# Mutations in an antibody Fv designed against an endonuclease domain-containing protein

The target was an endonuclease domain-containing protein from Alphaproteobacteria.

Target sequence: MRAPDFIRDRAKQLRHGMTLAERLLWIMLRRNARGMHFRRQHPVGPFILDFYCAEARLCIEIDGPVHDEADRIGRDLRRSAWLEKEGIRILRFTPAEVEFRPAYVLATITQATTGS

Starting Fv, numbered sequentially along each chain: VH: EVQLVQSGAEVKKPGSSVKVSCKASGGDFRFAGISWVRQAPGQGLEWMGAILLVFDQINYAQKFQGRVTITADESTSTAYMELSSLRSEDTAVYYCARESDDNTGLAYWGQGTLVTVSS VL: NFMLTQPHSVSESPGKTVTISCTRSSGSIGNDYVQWYQQRPGSAPTTVIYENKERPSGVPDRFSGSIDSSSNSASLTISGLKTEDEADYYCQSDDSITNVAVFGGGTKLTVL

Predicted complex (target, then binder):
Amino acid sequence: MRAPDFIRDRAKQLRHGMTLAERLLWIMLRRNARGMHFRRQHPVGPFILDFYCAEARLCIEIDGPVHDEADRIGRDLRRSAWLEKEGIRILRFTPAEVEFRPAYVLATITQATTGS
Amino acid sequence: EVQLVQSGAEVKKPGSSVKVSCKASGGDFRFAGISWVRQAPGQGLEWMGAILLVFDQINYAQKFQGRVTITADESTSTAYMELSSLRSEDTAVYYCARESDDNTGLAYWGQGTLVTVSS
Amino acid sequence: NFMLTQPHSVSESPGKTVTISCTRSSGSIGNDYVQWYQQRPGSAPTTVIYENKERPSGVPDRFSGSIDSSSNSASLTISGLKTEDEADYYCQSDDSITNVAVFGGGTKLTVL
């Protein structure tokens, strides 16, 4: 088990507070299981991933409009480096892409799960 | 909490159509997948089709393709299933069912609507 | 679409353990989540297991679910069997290729 118990407990709490974009993406992903089972707010190591498919080793994250601070940028870079070292790919979408371009989002995810 | 209330029992003649309603309360209807499942007397559960309004998605079981029409009215939070060209073997209890927002599986079920097809 | 095959009936005494199988005809049992529903006579079905092994709130922990890749099947296990468990049980999984739900034929559980 990669995630400690307290991280798994926190992931369960976060799943109850999803944003609109997260809800939309979850509905898209849970019905598109072709052996590619996505989980939301999934604990991996010290991190909680927005959406994760173990079969494809693919993380999908929704990045809102955020004020970019040096500490936040540094933490994001460490997270990305850690995930890459574990062989986990990351796809990022904005909330607007999820809300207004769902076909594009799904096509992009599908290509990533079927690509090498 | 989610509740599904279906329209009352119906008696129909062969060759006619029936339209069963399923009014949802609680939850967010636009994001709810609503399935229709029937059960003939003494028989198992048989999935007929489903609608998911947020993506304008409707799927039908192949057996019912061409005879079943599933619709929904967001303003009344009501789903409908219409089965045409009724035959005696269509006598069954018709259920609507909804997944939870969080998990797969049909978490909420209506009370069922008995449709009897007899001459 | 694949099929889900269940035994027609099973029976067991109160206090004992029963297992109801659900065998998938094509594709891996692990490809799509398995749900289990309980239906008492005259009532709508209710969920006892979702996503292979998870219990809804209010379902006793004597109900458990599992999948087995070697037999390509899912199982519902009921321990400490009670007379109130006498019901029909259905497994269900989605066919993610065709976006349809597939139900097993159902198993009548008799508690002797």

All structures and binding outcomes here are predictions from modeled interfaces, not measurements.

## Round 1: light-chain G30R/N31L

Light-chain Gly30 grazed target His37, and light-chain Asn31 grazed target Ala33 and Gly35. The double mutant was predicted to bind better than the starting Fv and became the parent. Leu31 made a backbone-to-backbone hydrogen bond with target Gly35, Arg30 stayed peripheral, and heavy-chain Leu52 now packed against target Arg31. Better loop placement may explain the gain.

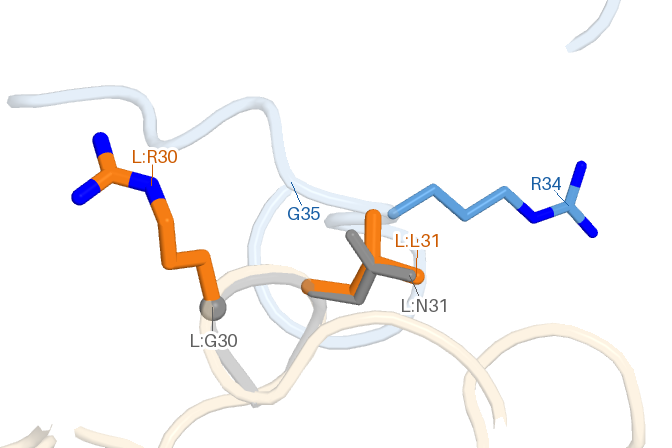
Light-chain N31L and G30R near target Arg34 and Gly35, with the old binder overlaid on the new pose (old side chains gray, new orange, target blue). The close-ups each come from a single predicted structure, whose polar contacts are dashed; some don't hold up in repeat predictions, and the text doesn't count them.

## Round 2: heavy-chain Q57E, light-chain T98I/N99H

Heavy-chain Gln57 brushed target Arg31, light-chain Asn99 brushed target Arg31 and Asn32, and light-chain Thr98 had no stable contact. Together the mutations were expected to help, and this design became the parent. Glu57 formed a salt bridge with target Arg31, while heavy-chain Glu99 lost its own. His99 packed against that arginine and hydrogen-bonded to its backbone and to target Asn32. Ile98 remained unengaged, so the new charge pairing and histidine contacts were the likelier contributors.

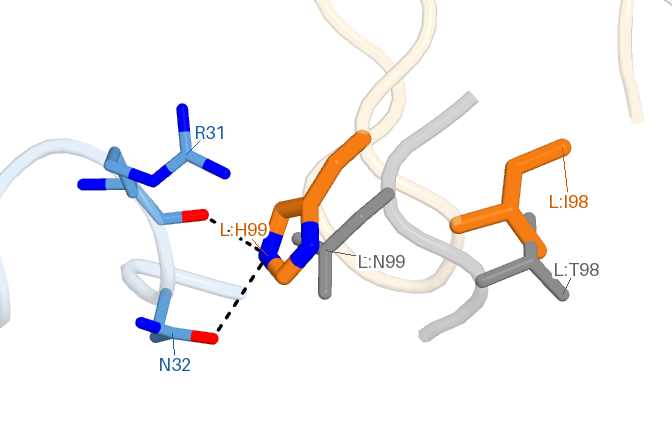
Light-chain N99H and T98I with target Arg31 and Asn32.

## Round 3: heavy-chain E57Q, light-chain L31N/H99N

Heavy-chain Glu57 and light-chain His99 held target Arg31, and light-chain Leu31 bonded to target Gly35. With all three reverted, the Fv was predicted to bind far worse. Asn31 kept the backbone bond, but Gln57 and Asn99 only skimmed target Arg31, suggesting that the loss centered on that arginine.

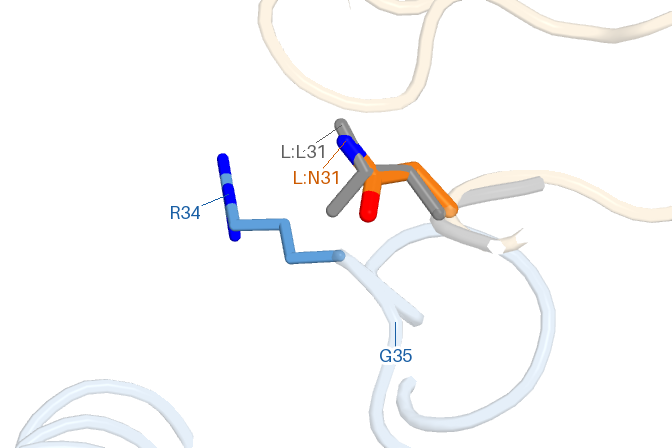
Light-chain L31N with target Arg34 and Gly35.

## Round 4: light-chain L31W/S96F

Light-chain Leu31 bonded to target Gly35, while light-chain Ser96 lay against target Asn32 and Arg34 and hydrogen-bonded with the latter. These mutations were expected to hurt greatly. The Trp31 backbone bonded to target His37 instead, and Phe96 met Arg34 without hydrogen bonds. A bulky ring lacking a hydroxyl probably suited this polar site poorly.

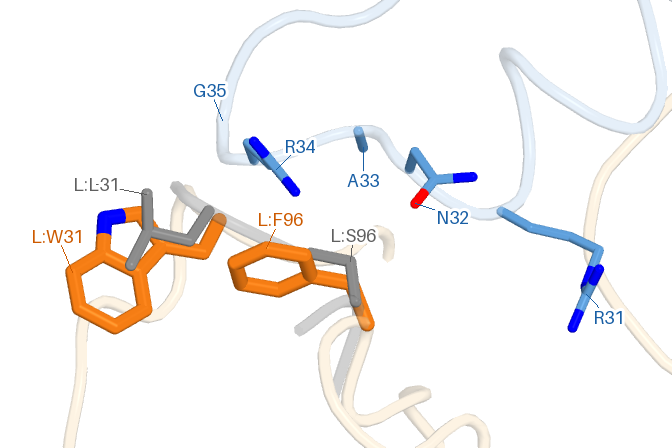
Light-chain S96F and L31W with target Arg31 through Gly35.

## Round 5: heavy-chain S100R, light-chain R30H/D32T

Heavy-chain Ser100 grazed target Arg30. Light-chain Arg30 bonded through its backbone to target His37, which light-chain Asp32 brushed. Much worse binding was predicted. Arg100 gained a backbone bond to target Arg30, but the His37 bond disappeared, as did those between light-chain Ser96 and target Arg34. A disturbed light-chain fit may have outweighed the gains.

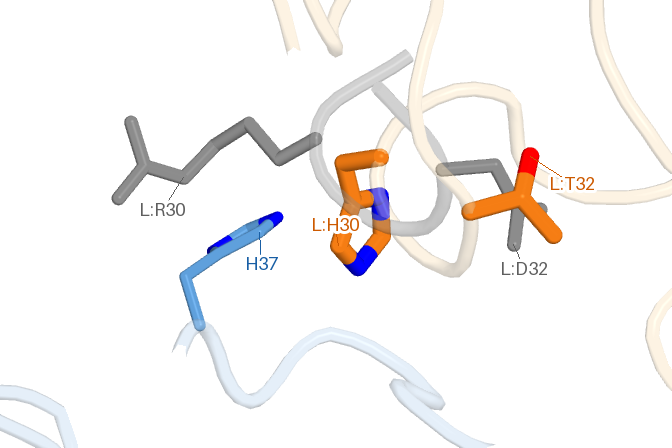
Light-chain R30H and D32T with target His37.

## Round 6: heavy-chain S100R, light-chain E54L/S96D

Heavy-chain Ser100 and light-chain Glu54 lightly contacted target Arg30 and Arg39, respectively, and light-chain Ser96 engaged target Asn32 and Arg34. The variant was predicted to bind far worse. Arg100 stayed marginal and Leu54 lost contact, although Asp96 bonded to the backbone of target Ala33 and Arg34. Light-chain Arg30 and Ile97 also lost contacts, again suggesting a poorer fit along the target loop.

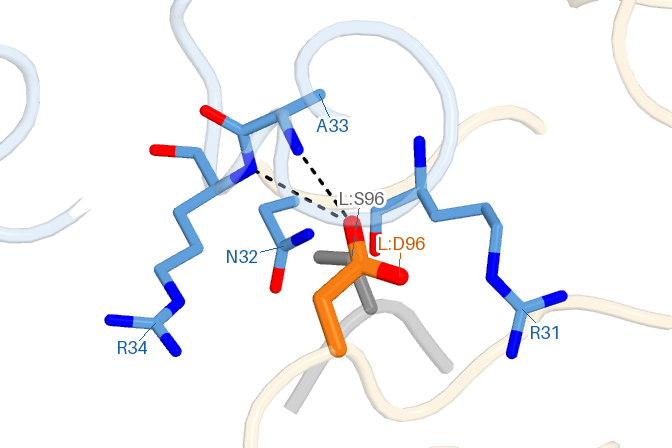
Light-chain S96D with target Arg31 through Arg34.

## Round 7: heavy-chain E57W, light-chain H99Y

Heavy-chain Glu57 paired with the charge of target Arg31, and light-chain His99 bonded to its backbone. Replacing both was expected to hurt considerably. Both new rings packed against the arginine, and Tyr99 still bonded to target Asn32. Aromatic packing apparently could not replace the lost salt bridge and backbone bond.

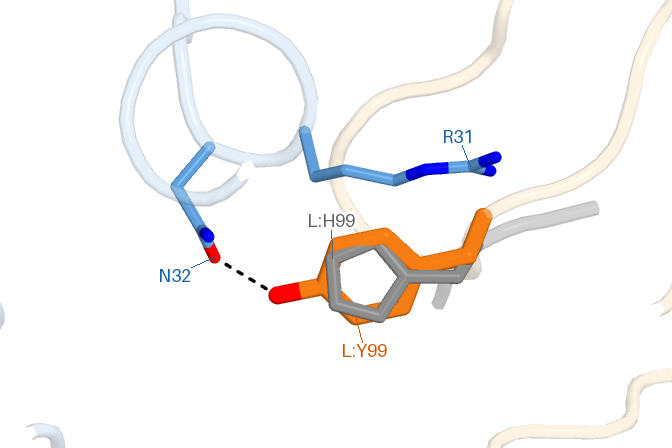
Light-chain H99Y with target Arg31 and Asn32.

## Round 8: heavy-chain F55S, light-chain H99Y

Heavy-chain Phe55 covered target Leu24, Ile27 and Met28, while light-chain His99 engaged target Arg31 and Asn32. This pair was predicted to bind far worse than the parent. The complex could not be modeled reliably, so no contacts explain the result, although serine would offer little hydrophobic surface.

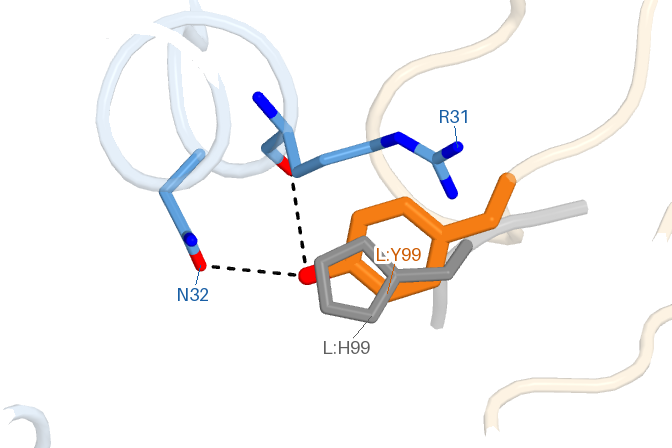
Light-chain H99Y with target Arg31 and Asn32.

## Round 9: heavy-chain F55M/N103E

Heavy-chain Phe55 rested on target Leu24, Ile27 and Met28, and heavy-chain Asn103 skimmed target Arg30. The mutations were expected to hurt. Met55 no longer reached Leu24, and Glu103 formed no salt bridge. Flexible methionine probably covered the helix less fully than the ring.

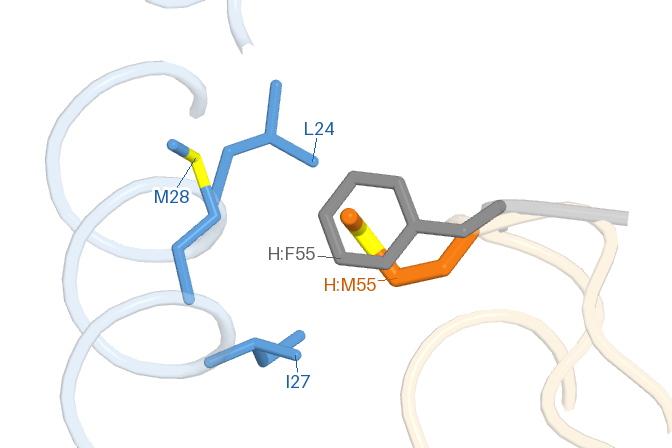
Heavy-chain F55M with target Leu24, Ile27 and Met28.

## Round 10: heavy-chain D28R/F31W

Heavy-chain Asp28 formed a salt bridge with target Arg23, and heavy-chain Phe31 contacted target Leu20, Arg23 and Ile27. The mutant was predicted to bind worse. Trp31 additionally reached target Leu24, but Arg28 placed positive charge beside Arg23. Repulsion likely outweighed any extra packing.

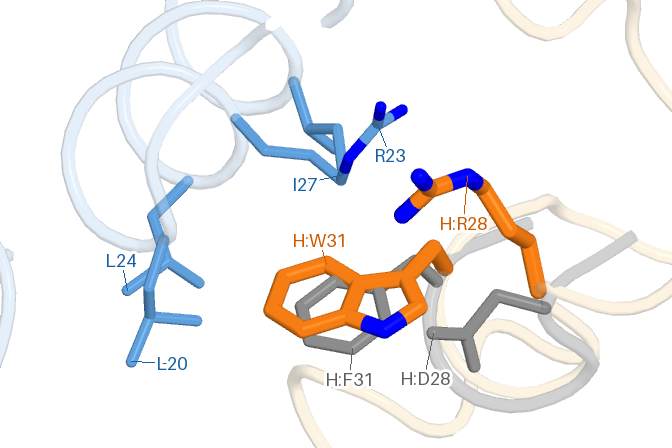
Heavy-chain F31W and D28R with target Leu20, Arg23, Leu24 and Ile27.

## Round 11: heavy-chain E57D/N103Q, light-chain L31R

Heavy-chain Glu57 paired with target Arg31, heavy-chain Asn103 grazed target Arg30, and light-chain Leu31 bonded to target Gly35. Predicted binding was essentially unchanged, and the parent was retained. Asp57 preserved the salt bridge, and light-chain Arg31 kept the Gly35 bond, which may explain the tolerance. Added contacts with target Arg30, Arg34 and His37 brought no net benefit.

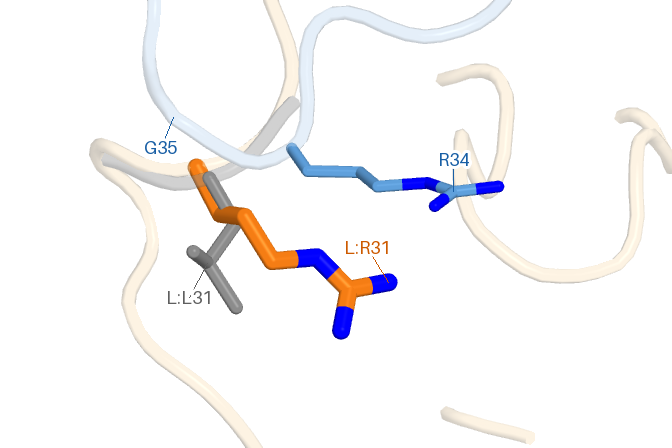
Light-chain L31R with target Arg34 and Gly35.

## Round 12: heavy-chain F55W, light-chain H99R

Heavy-chain Phe55 sat on the target's hydrophobic helix face, and light-chain His99 held target Arg31 and Asn32. Enlarging both was expected to hurt. Trp55 lost target Leu24, and Arg99 retained only the Asn32 bond, suggesting that neither matched the shape of its site.

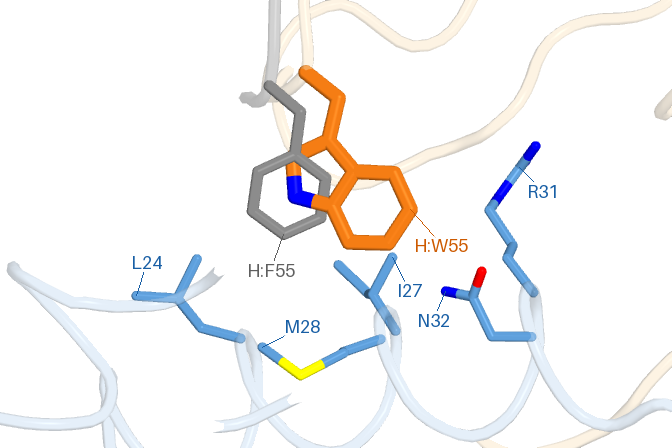
Heavy-chain F55W with target Leu24, Ile27, Met28, Arg31 and Asn32.

## Round 13: heavy-chain D102Y, light-chain L31I/S96N

Heavy-chain Asp102 bonded to target Trp26 and formed a salt bridge with target Arg40. Light-chain Leu31 and Ser96 bonded to target Gly35 and Arg34, respectively. The design was predicted to bind much worse. Tyr102 packed against target Met18 and Arg23 but gave up the salt bridge, while Ile31 and Asn96 switched to target His37 and Arg31. Light-chain His99 also lost its hydrogen bonds, so the penalty plausibly reflected several polar losses.

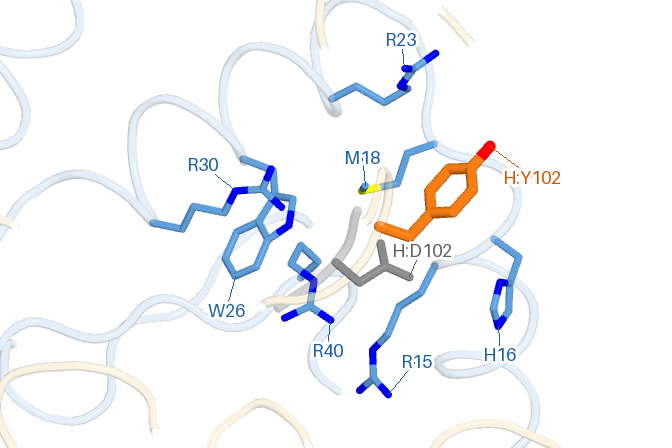
Heavy-chain D102Y with target residues including Met18, Arg23, Trp26 and Arg40.

## Round 14: heavy-chain D28Y/S100M, light-chain S96R

Heavy-chain Asp28 paired with target Arg23, heavy-chain Ser100 brushed target Arg30, and light-chain Ser96 bonded to target Arg34. The combination was expected to hurt severely. No dependable binding geometry emerged, leaving the cause uncertain, though removing an acid and adding a base may be unfavorable against an arginine-rich surface.

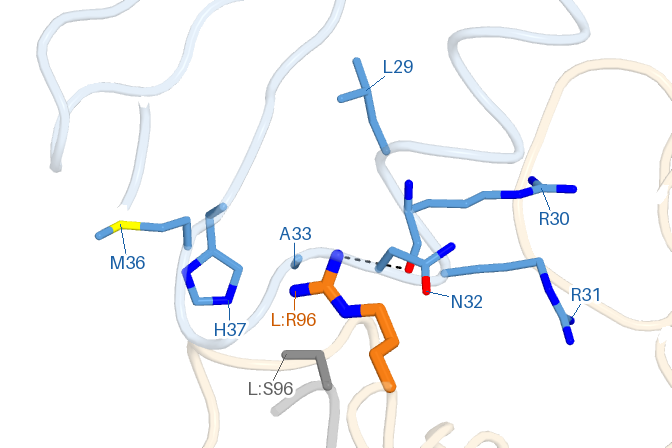
Light-chain S96R with target Leu29 through Ala33, Met36 and His37.

## Round 15: heavy-chain F55M, light-chain R30E/L31I

Heavy-chain Phe55 spanned target Leu24, Ile27 and Met28, while light-chain Arg30 and Leu31 bonded to target His37 and Gly35. Worse binding was predicted. Met55 retained only Ile27, and Glu30 lost the His37 bond, although Ile31 added contacts with target Arg34 and His37. Reduced helix coverage again offered a plausible reason.

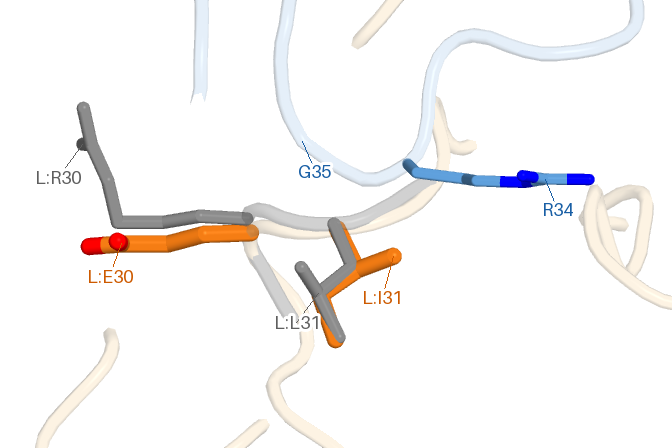
Light-chain L31I and R30E with target Arg34 and Gly35.

## Heavy-chain Q57E with light-chain G30R/N31L/T98I/N99H

The round 2 design remained the best. It was predicted to bind far better than the starting Fv, with moderate confidence in its modeled interface.

Final sequence: VH: EVQLVQSGAEVKKPGSSVKVSCKASGGDFRFAGISWVRQAPGQGLEWMGAILLVFDEINYAQKFQGRVTITADESTSTAYMELSSLRSEDTAVYYCARESDDNTGLAYWGQGTLVTVSS VL: NFMLTQPHSVSESPGKTVTISCTRSSGSIRLDYVQWYQQRPGSAPTTVIYENKERPSGVPDRFSGSIDSSSNSASLTISGLKTEDEADYYCQSDDSIIHVAVFGGGTKLTVL

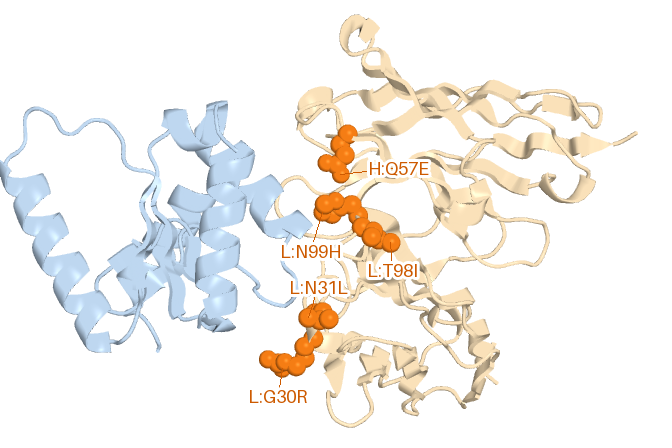
The final complex, with the target pale blue, the binder pale orange and side chains that differ from the start as orange spheres.

The predictions favored acids facing the target's arginines: heavy-chain Asp28 for Arg23, Glu57 or Asp57 for Arg31, and Asp102 for Arg40, with light-chain Glu51 also pairing with Arg39. Heavy-chain Phe31 and Phe55 covered the hydrophobic helix face. On the light chain, the predictions favored small, polar Ser96 beside target Arg34 and His99 against target Arg31 and Asn32, whereas positions 30 and 31 made contact mainly through their backbones.

Because mutations were always combined, these individual preferences are inferences. The predictions argued against removing the paired acids, placing positive charge beside target Arg23, exchanging heavy-chain Phe55 or light-chain His99, and enlarging light-chain Ser96.